A protein surface that mixes clustered negative charges with small polar groups and a little exposed hydrocarbon asks a binder to pair charges, place hydrogen bonds and cover nonpolar atoms all at once. Our target, a heavy metal transporter from a Chloroflexota bacterium, presents such a site. All structures and binding changes here are computed predictions, not measurements.

The target sequence, possibly one domain of the protein: MASKTLKVPNISCEHCITTIKREVRALPGVSGVEGVVDSQEVTVVNDGEKTLEKAIETLKEIGYPPAE

The starting design, a 79-residue minibinder: SIDIEAAISALMRAFRASKHDQRAIELIINILSIIIRNHVKAMPPHLKHDLRNFLSAIRLYVKDPRLKREIEELKKILQ

Predicted complex (target, then binder):
């Protein structure tokens, strides 16, 4: 079980986080997704590096690419 | 509405599965065009924001300049 916090500059409101949660929580091996609007951060709880890579790819594909 | 959000989620998943297939991308853009042009007047700002971001992501995988221009037109409608 690992946790990674990502900066996501396209977050502008709570509904951005709702979209991110919906799409990233659907990925196998993701057990938690939380976001903070003010800091534009998303935290992904995952089962390993391959799952985290998939989560980052998903963020890019839905229009919320992480800064890093 | 609920139906539009479900449609957008389904299109996001379709794009993830087919982002290197130019025919599939064209179909996704055409469906997005129908949704946007028919519903933009009643669309809440957060849905417009999601759609603009999603269109920008799709654009990165588009090869056809006509589809790129359609994406830019749709983003304009969503402003």
């Amino acid at each position: 079980m690992a946790s990674k916090t990502l900066k996501v500059p396209n977050i502008s409101c709570e509904h951005c986080i709702t979209t991110i949660k919906r799409e990233v929580r659907a990925l196998p091996g993701v057990s938690g997704v939380e976001g903070v609007v003010d800091s534009q951060e998303v935290t992904v709880v995952n089962d390993g590096e391959k799952t985290l890579e998939k989560a980052i790819e998903t963020l890019k594909e839905i229009g919320y690419p992480p800064a890093e | 509405s609920i139906d539009i959000e479900a449609a957008i989620s389904a299109l996001m998943r379709a794009f993830r599965a087919s982002k290197h297939d130019q025919r599939a991308i064209e179909l996704i853009i055409n469906i997005l065009s129908i949704i946007i042009r028919n519903h933009v007047k009643a669309m809440p700002p957060h849905l417009k924001h999601d759609l603009r971001n999603f269109l920008s992501a799709i654009r990165l995988y588009v090869k056809d300049p006509r589809l790129k221009r359609e994406i830019e037109e749709l983003k304009k409608i969503l402003q």

The binder's first helix faces the acidic patch. Its Arg13 pairs with target Glu23, its Arg16 with target Glu61, and the following loop's Lys19 with target Glu57 and Glu61. On its third helix, His49, Asp50 and Asn53 meet a polar patch formed by the target's Asn10, Ser12, Thr19 and Tyr64. Each design is made from the current lead, initially this starting sequence.

Binding is evaluated for I8L with I31T, a pair of swaps predicted to help. These positions, in the binder's first and second helices, make no steady target contact before or after. A salt bridge appears between binder Glu5 and target Arg22, so the effect may be indirect, and neither swap can be credited alone. Both enter the current lead.

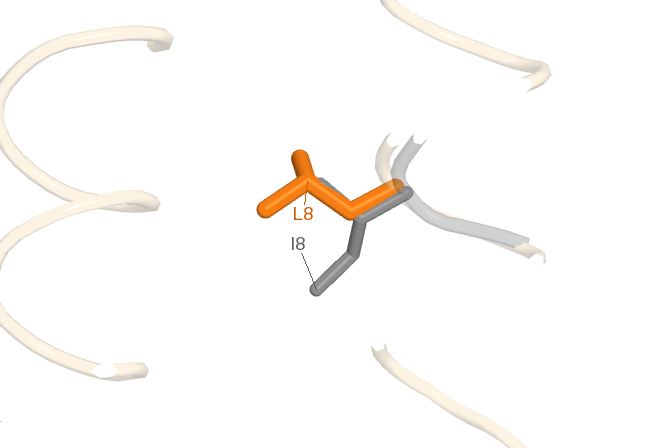
The I8L swap, with the old side chain gray and the new one orange; target residues, blue in close-ups, are too distant to appear here. Dashes in these pictures mark polar contacts in a single prediction; the text counts only contacts that most of the models share.

The variant with R13T and F15H looks like a far worse binder than the current lead in the prediction. On the first helix, Thr13 only grazes target Glu23, where arginine made a salt bridge, while His15 rests against target Glu61 as phenylalanine did. Binder Arg16 trades its bonds to target Thr58 and Glu61 for a bridge to Glu23. Disrupted charge pairing is a plausible cause.

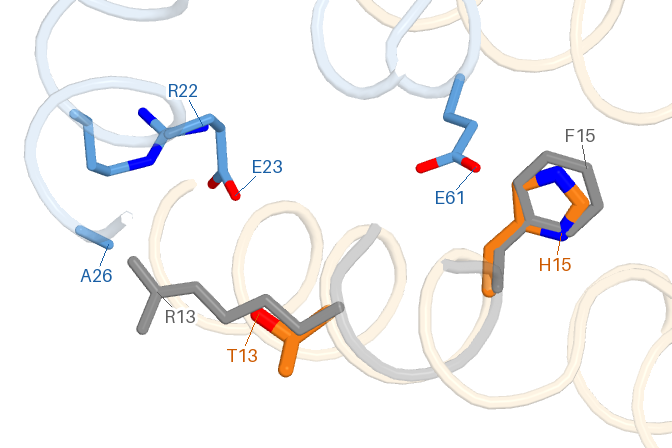
R13T and F15H, with target Arg22, Glu23, Ala26 and Glu61.

Once N53Q is made, the modelled interaction is severely undermined. Asn53, on the binder's third helix, fits against target Asn10 and Gly63. Glutamine, one methylene longer, keeps both contacts, adds a hydrogen bond to Asn10 and reaches target Tyr64. These local gains do not explain the result, though binder Arg16 does lose its hydrogen bond to target Thr58.

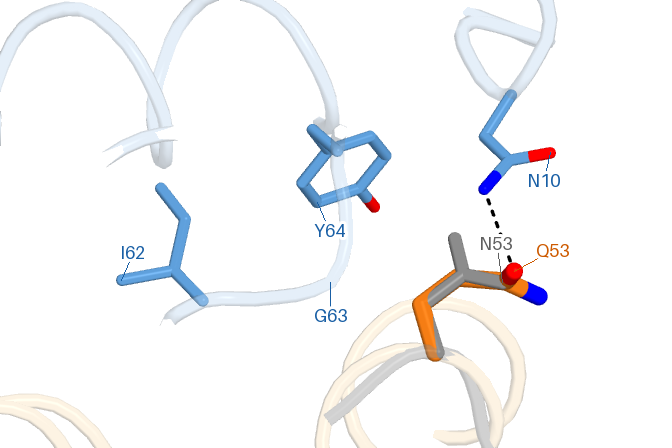
N53Q, with target Asn10, Ile62, Gly63 and Tyr64.

Evaluated together, R16M and N53D greatly hurt predicted binding. The variant cannot be placed reliably on the target, so its contacts are unknown. Methionine lacks the charge that binder Arg16 offered target Glu61, and aspartate puts a negative charge where a neutral amide sat. Either could be responsible.

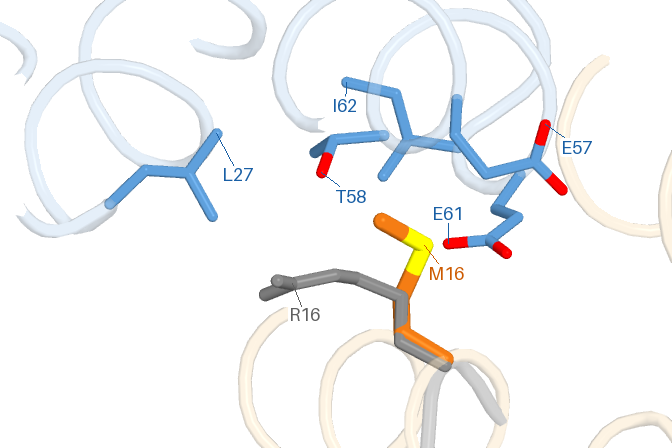
R16M, laid onto the earlier design's pose, with target Leu27, Glu57, Thr58, Glu61 and Ile62.

The design with R13K and F15Y is predicted to be a much poorer binder than the current lead. Binder Lys13 keeps the salt bridge to target Glu23 but lies near the like charge of target Arg22, and binder Tyr15 still leans on target Glu61. Binder Arg16 gains a bridge to Glu23 and lets go of target Thr58. Even conservative swaps can apparently disturb a network of neighbouring side chains.

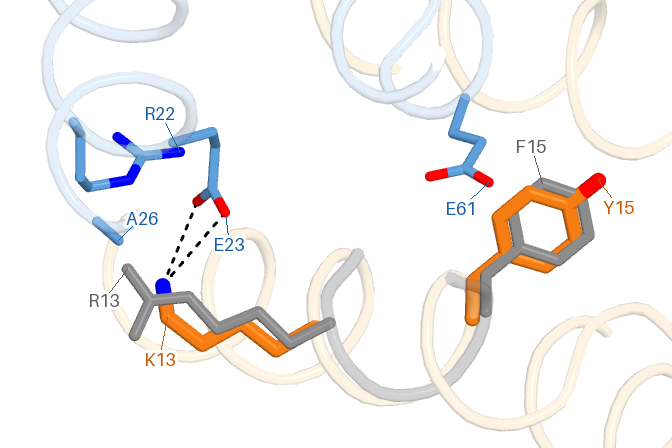
R13K and F15Y, with target Arg22, Glu23, Ala26 and Glu61.

With D50E in the third helix, the computed interaction is strengthened. Aspartate lay against target Thr19 and hydrogen-bonded to it and to target Tyr64, whereas glutamate here keeps only the Thr19 bond. Elsewhere, binder Arg16 gains a salt bridge to target Glu23, while binder Glu5 loses its bridge to target Arg22. The longer acid may let the helices settle more favourably, although the contacts alone do not establish this. Glu50 joins the current lead.

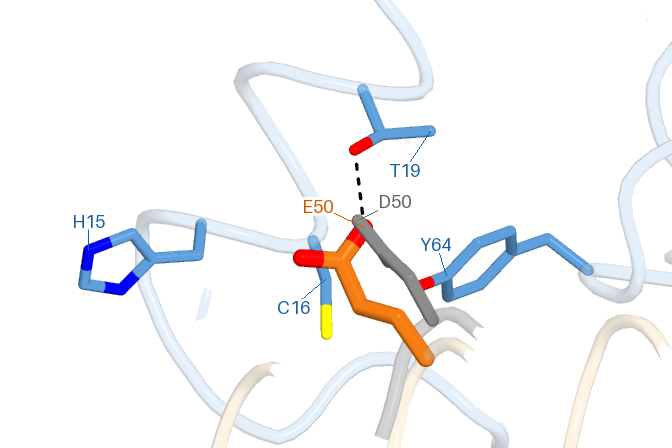
D50E, with target His15, Cys16, Thr19 and Tyr64.

Binding is evaluated for S9T, which helps in the prediction. Ser9, on the binder's first helix, hydrogen-bonded to target Arg22 and Glu23. Threonine keeps the Arg22 bond, gives up the other and adds close contact with Arg22. Its extra methyl group probably supplies useful packing while the hydroxyl continues to work. Thr9 is carried forward.

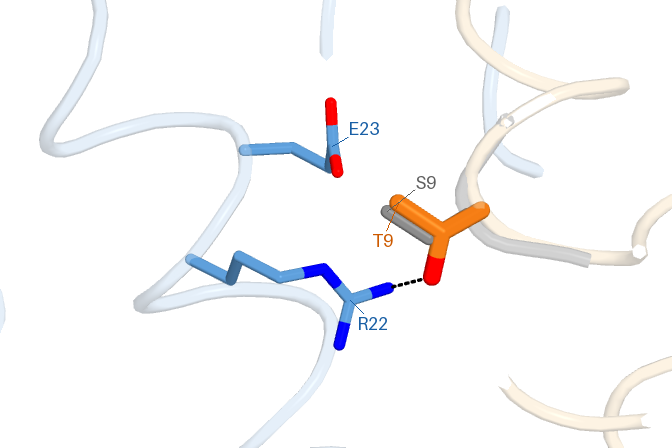
S9T, with target Arg22 and Glu23.

The R16E variant looks, by computation, like a far worse binder than the current lead. Binder Arg16 bridges target Glu23 and Glu61 and hydrogen-bonds to target Thr58. With glutamate there, no dependable bound arrangement emerges. Repulsion is the likely reason, since an acid replaces the positive charge between two target acids.

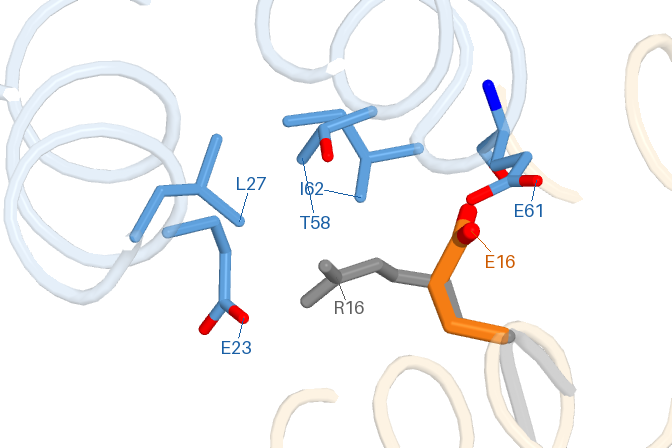
R16E, laid onto the earlier design's pose, with target Glu23, Leu27, Thr58, Glu61 and Ile62.

Once T9S and E50Q are made, the predicted interaction is sharply weakened. Binder Ser9 regains its hydrogen bond to target Glu23. In the current lead, binder Glu50 now bonds to both Thr19 and Tyr64 of the target; neutral glutamine keeps Thr19 but exchanges Tyr64 for the backbone of target His15. This design both undoes a helpful swap and removes a charge, so the cost cannot be assigned to either alone.

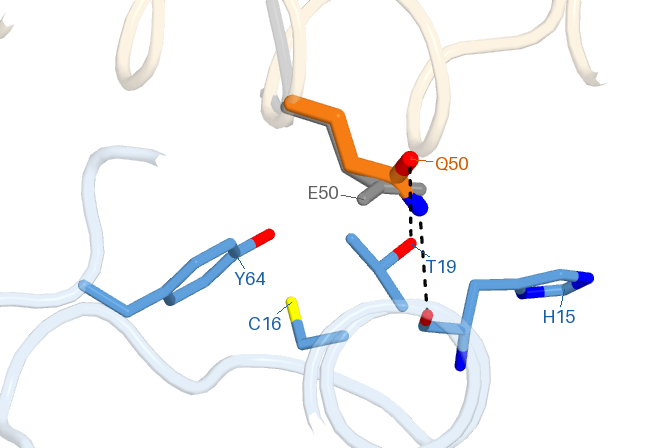
E50Q, with target His15, Cys16, Thr19 and Tyr64.

Evaluated on its own, R16T hurts predicted binding. Short, neutral threonine only brushes target Glu61, losing arginine's salt bridges and its hydrogen bond to target Thr58. A new hydrogen bond between binder His46 and target His15 seems insufficient to compensate.

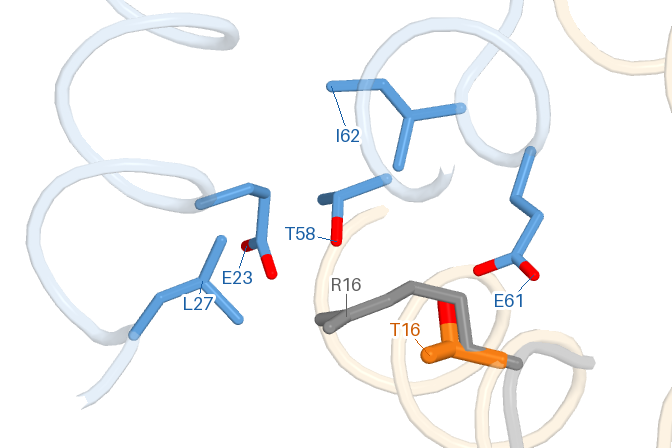
R16T, with target Glu23, Leu27, Thr58, Glu61 and Ile62.

The E50D variant is expected to bind far less well than the current lead. Aspartate keeps the hydrogen bonds to target Thr19 and Tyr64 and even adds one to target His15, so the contacts do not account for the drop. The direction agrees with the earlier D50E result, however, suggesting that side-chain length matters here even at equal charge.

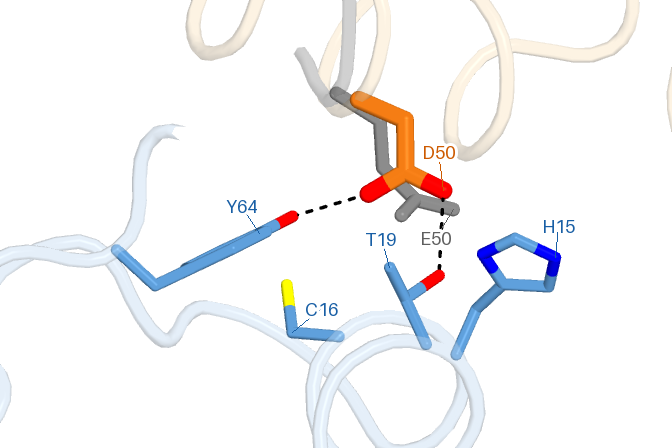
E50D, with target His15, Cys16, Thr19 and Tyr64.

Once E50Q and F54Y are made, the modelled interaction is badly undermined. Binder Gln50 holds target Thr19 but loses target Tyr64. One helical turn along, binder Tyr54 presses on target Ile62, which phenylalanine only skimmed, and binder Met12 loses contact with Thr19. Both designs containing Gln50 fare poorly, which casts suspicion on it without isolating it.

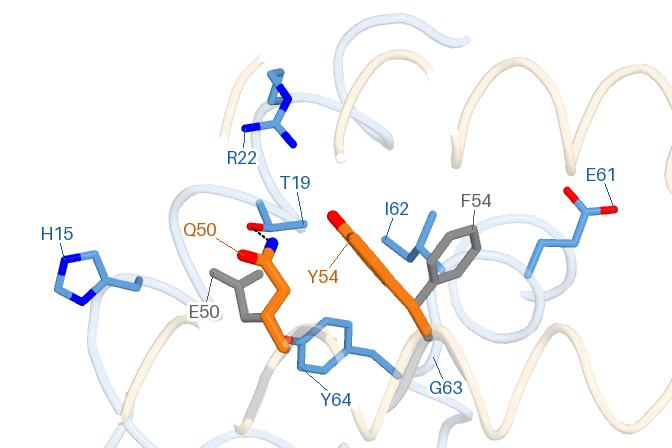
E50Q and F54Y, with target His15, Thr19, Arg22, Glu61, Ile62, Gly63 and Tyr64.

Binding is evaluated for E50S with N53R, and the predicted harm is large. The binder's position on the target becomes uncertain. Serine may be too short to reach target Thr19 and Tyr64, and arginine too bulky for the space beside target Asn10 and Gly63, but the two effects cannot be separated.

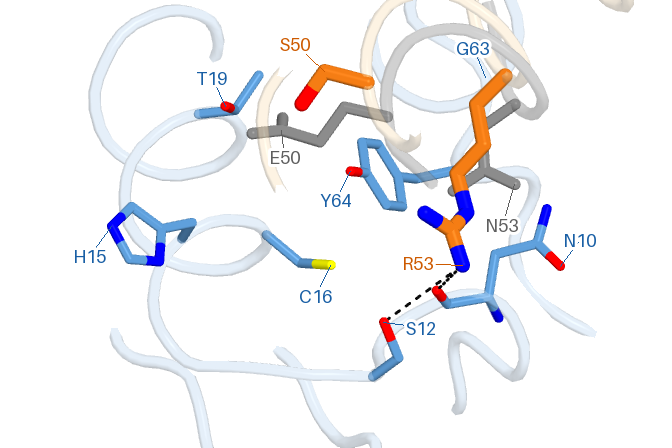
E50S and N53R, with target Asn10, Ser12, His15, Cys16, Thr19, Gly63 and Tyr64.

The R16L variant looks like a much worse binder than the current lead in the prediction. Leucine nestles against target Glu61 and Ile62, but its side chain can form neither salt bridges nor hydrogen bonds. Nonpolar contact appears to be a poor substitute for arginine's links to target Glu23, Thr58 and Glu61.

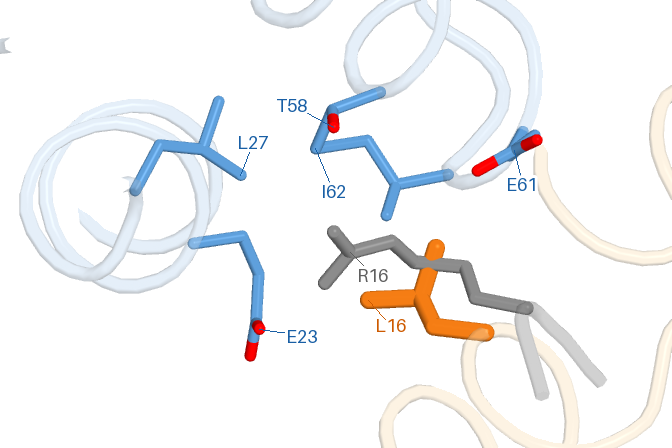
R16L, with target Glu23, Leu27, Thr58, Glu61 and Ile62.

With E50Y in place, the computed interaction is greatly weakened. Tyrosine makes only glancing contact with target Thr19 and Tyr64, where glutamate made hydrogen bonds. Binder Met12 also parts from Thr19, and binder Ala57 from target Glu61, suggesting that the bulky ring disturbs the wider fit.

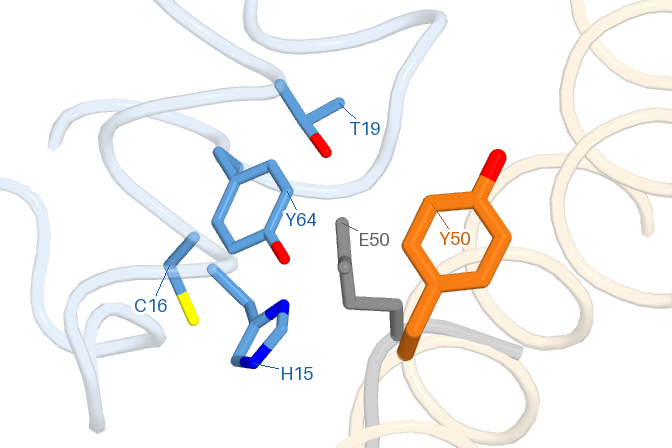
E50Y, with target His15, Cys16, Thr19 and Tyr64.

Binding is evaluated for N53S, which is predicted to hurt. Serine stays against target Gly63 and hydrogen-bonds to target Asn10, but loses asparagine's snug contact with that residue. Since glutamine also gains this bond and fares worse, fit probably matters more here than an added hydrogen bond.

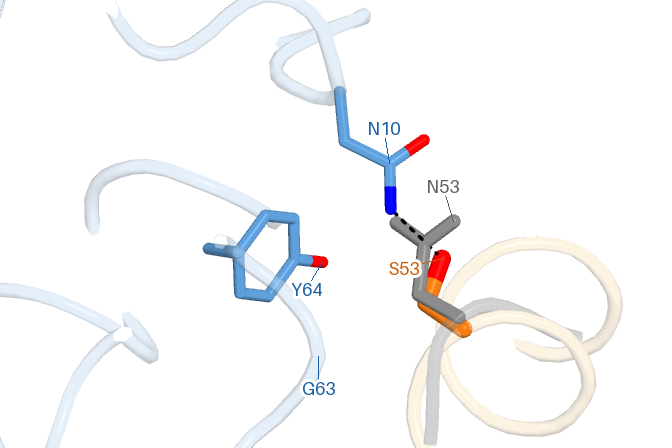
N53S, with target Asn10, Gly63 and Tyr64.

The best design overall carries I8L, S9T, I31T and D50E. It is predicted to bind far better than the start, with a confidently modelled interface.

Its sequence: SIDIEAALTALMRAFRASKHDQRAIELIINTLSIIIRNHVKAMPPHLKHELRNFLSAIRLYVKDPRLKREIEELKKILQ

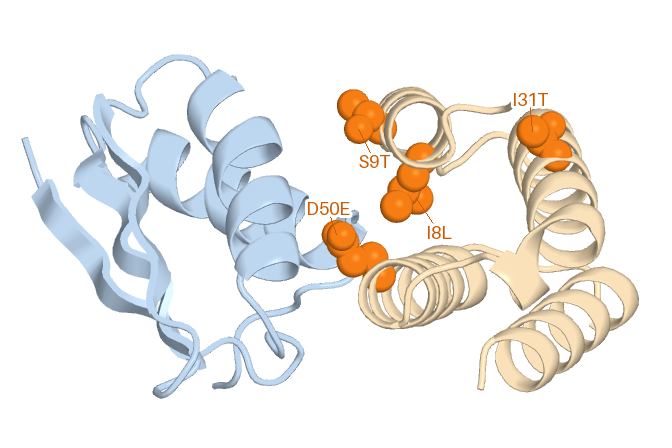
The whole final complex, with the target pale blue, the binder pale orange and the side chains that differ from the start as orange spheres.

Against this target, the predictions favour long, positive side chains over the acidic patch. Binder Arg16 has the clearest support, linking target Glu23, Glu61 and Thr58, while binder Arg13 and Lys19 supply flanking salt bridges. Threonine is preferred to serine at binder position 9, beside target Arg22. Binder Met12, Phe15 and Ala57 provide packing, and binder His46 and His49 meet the polar patch, though none of these five is tested alone.

On the third helix, the predictions favour glutamate at position 50, reaching target Thr19 and Tyr64, and asparagine at 53, fitted against target Asn10 and Gly63. They argue against neutral or acidic replacements at 16, a shorter acid or an aromatic ring at 50, and a longer or shorter side chain at 53. They also discourage choosing a swap merely because it adds a hydrogen bond, since this site appears to need the appropriate charge and length together.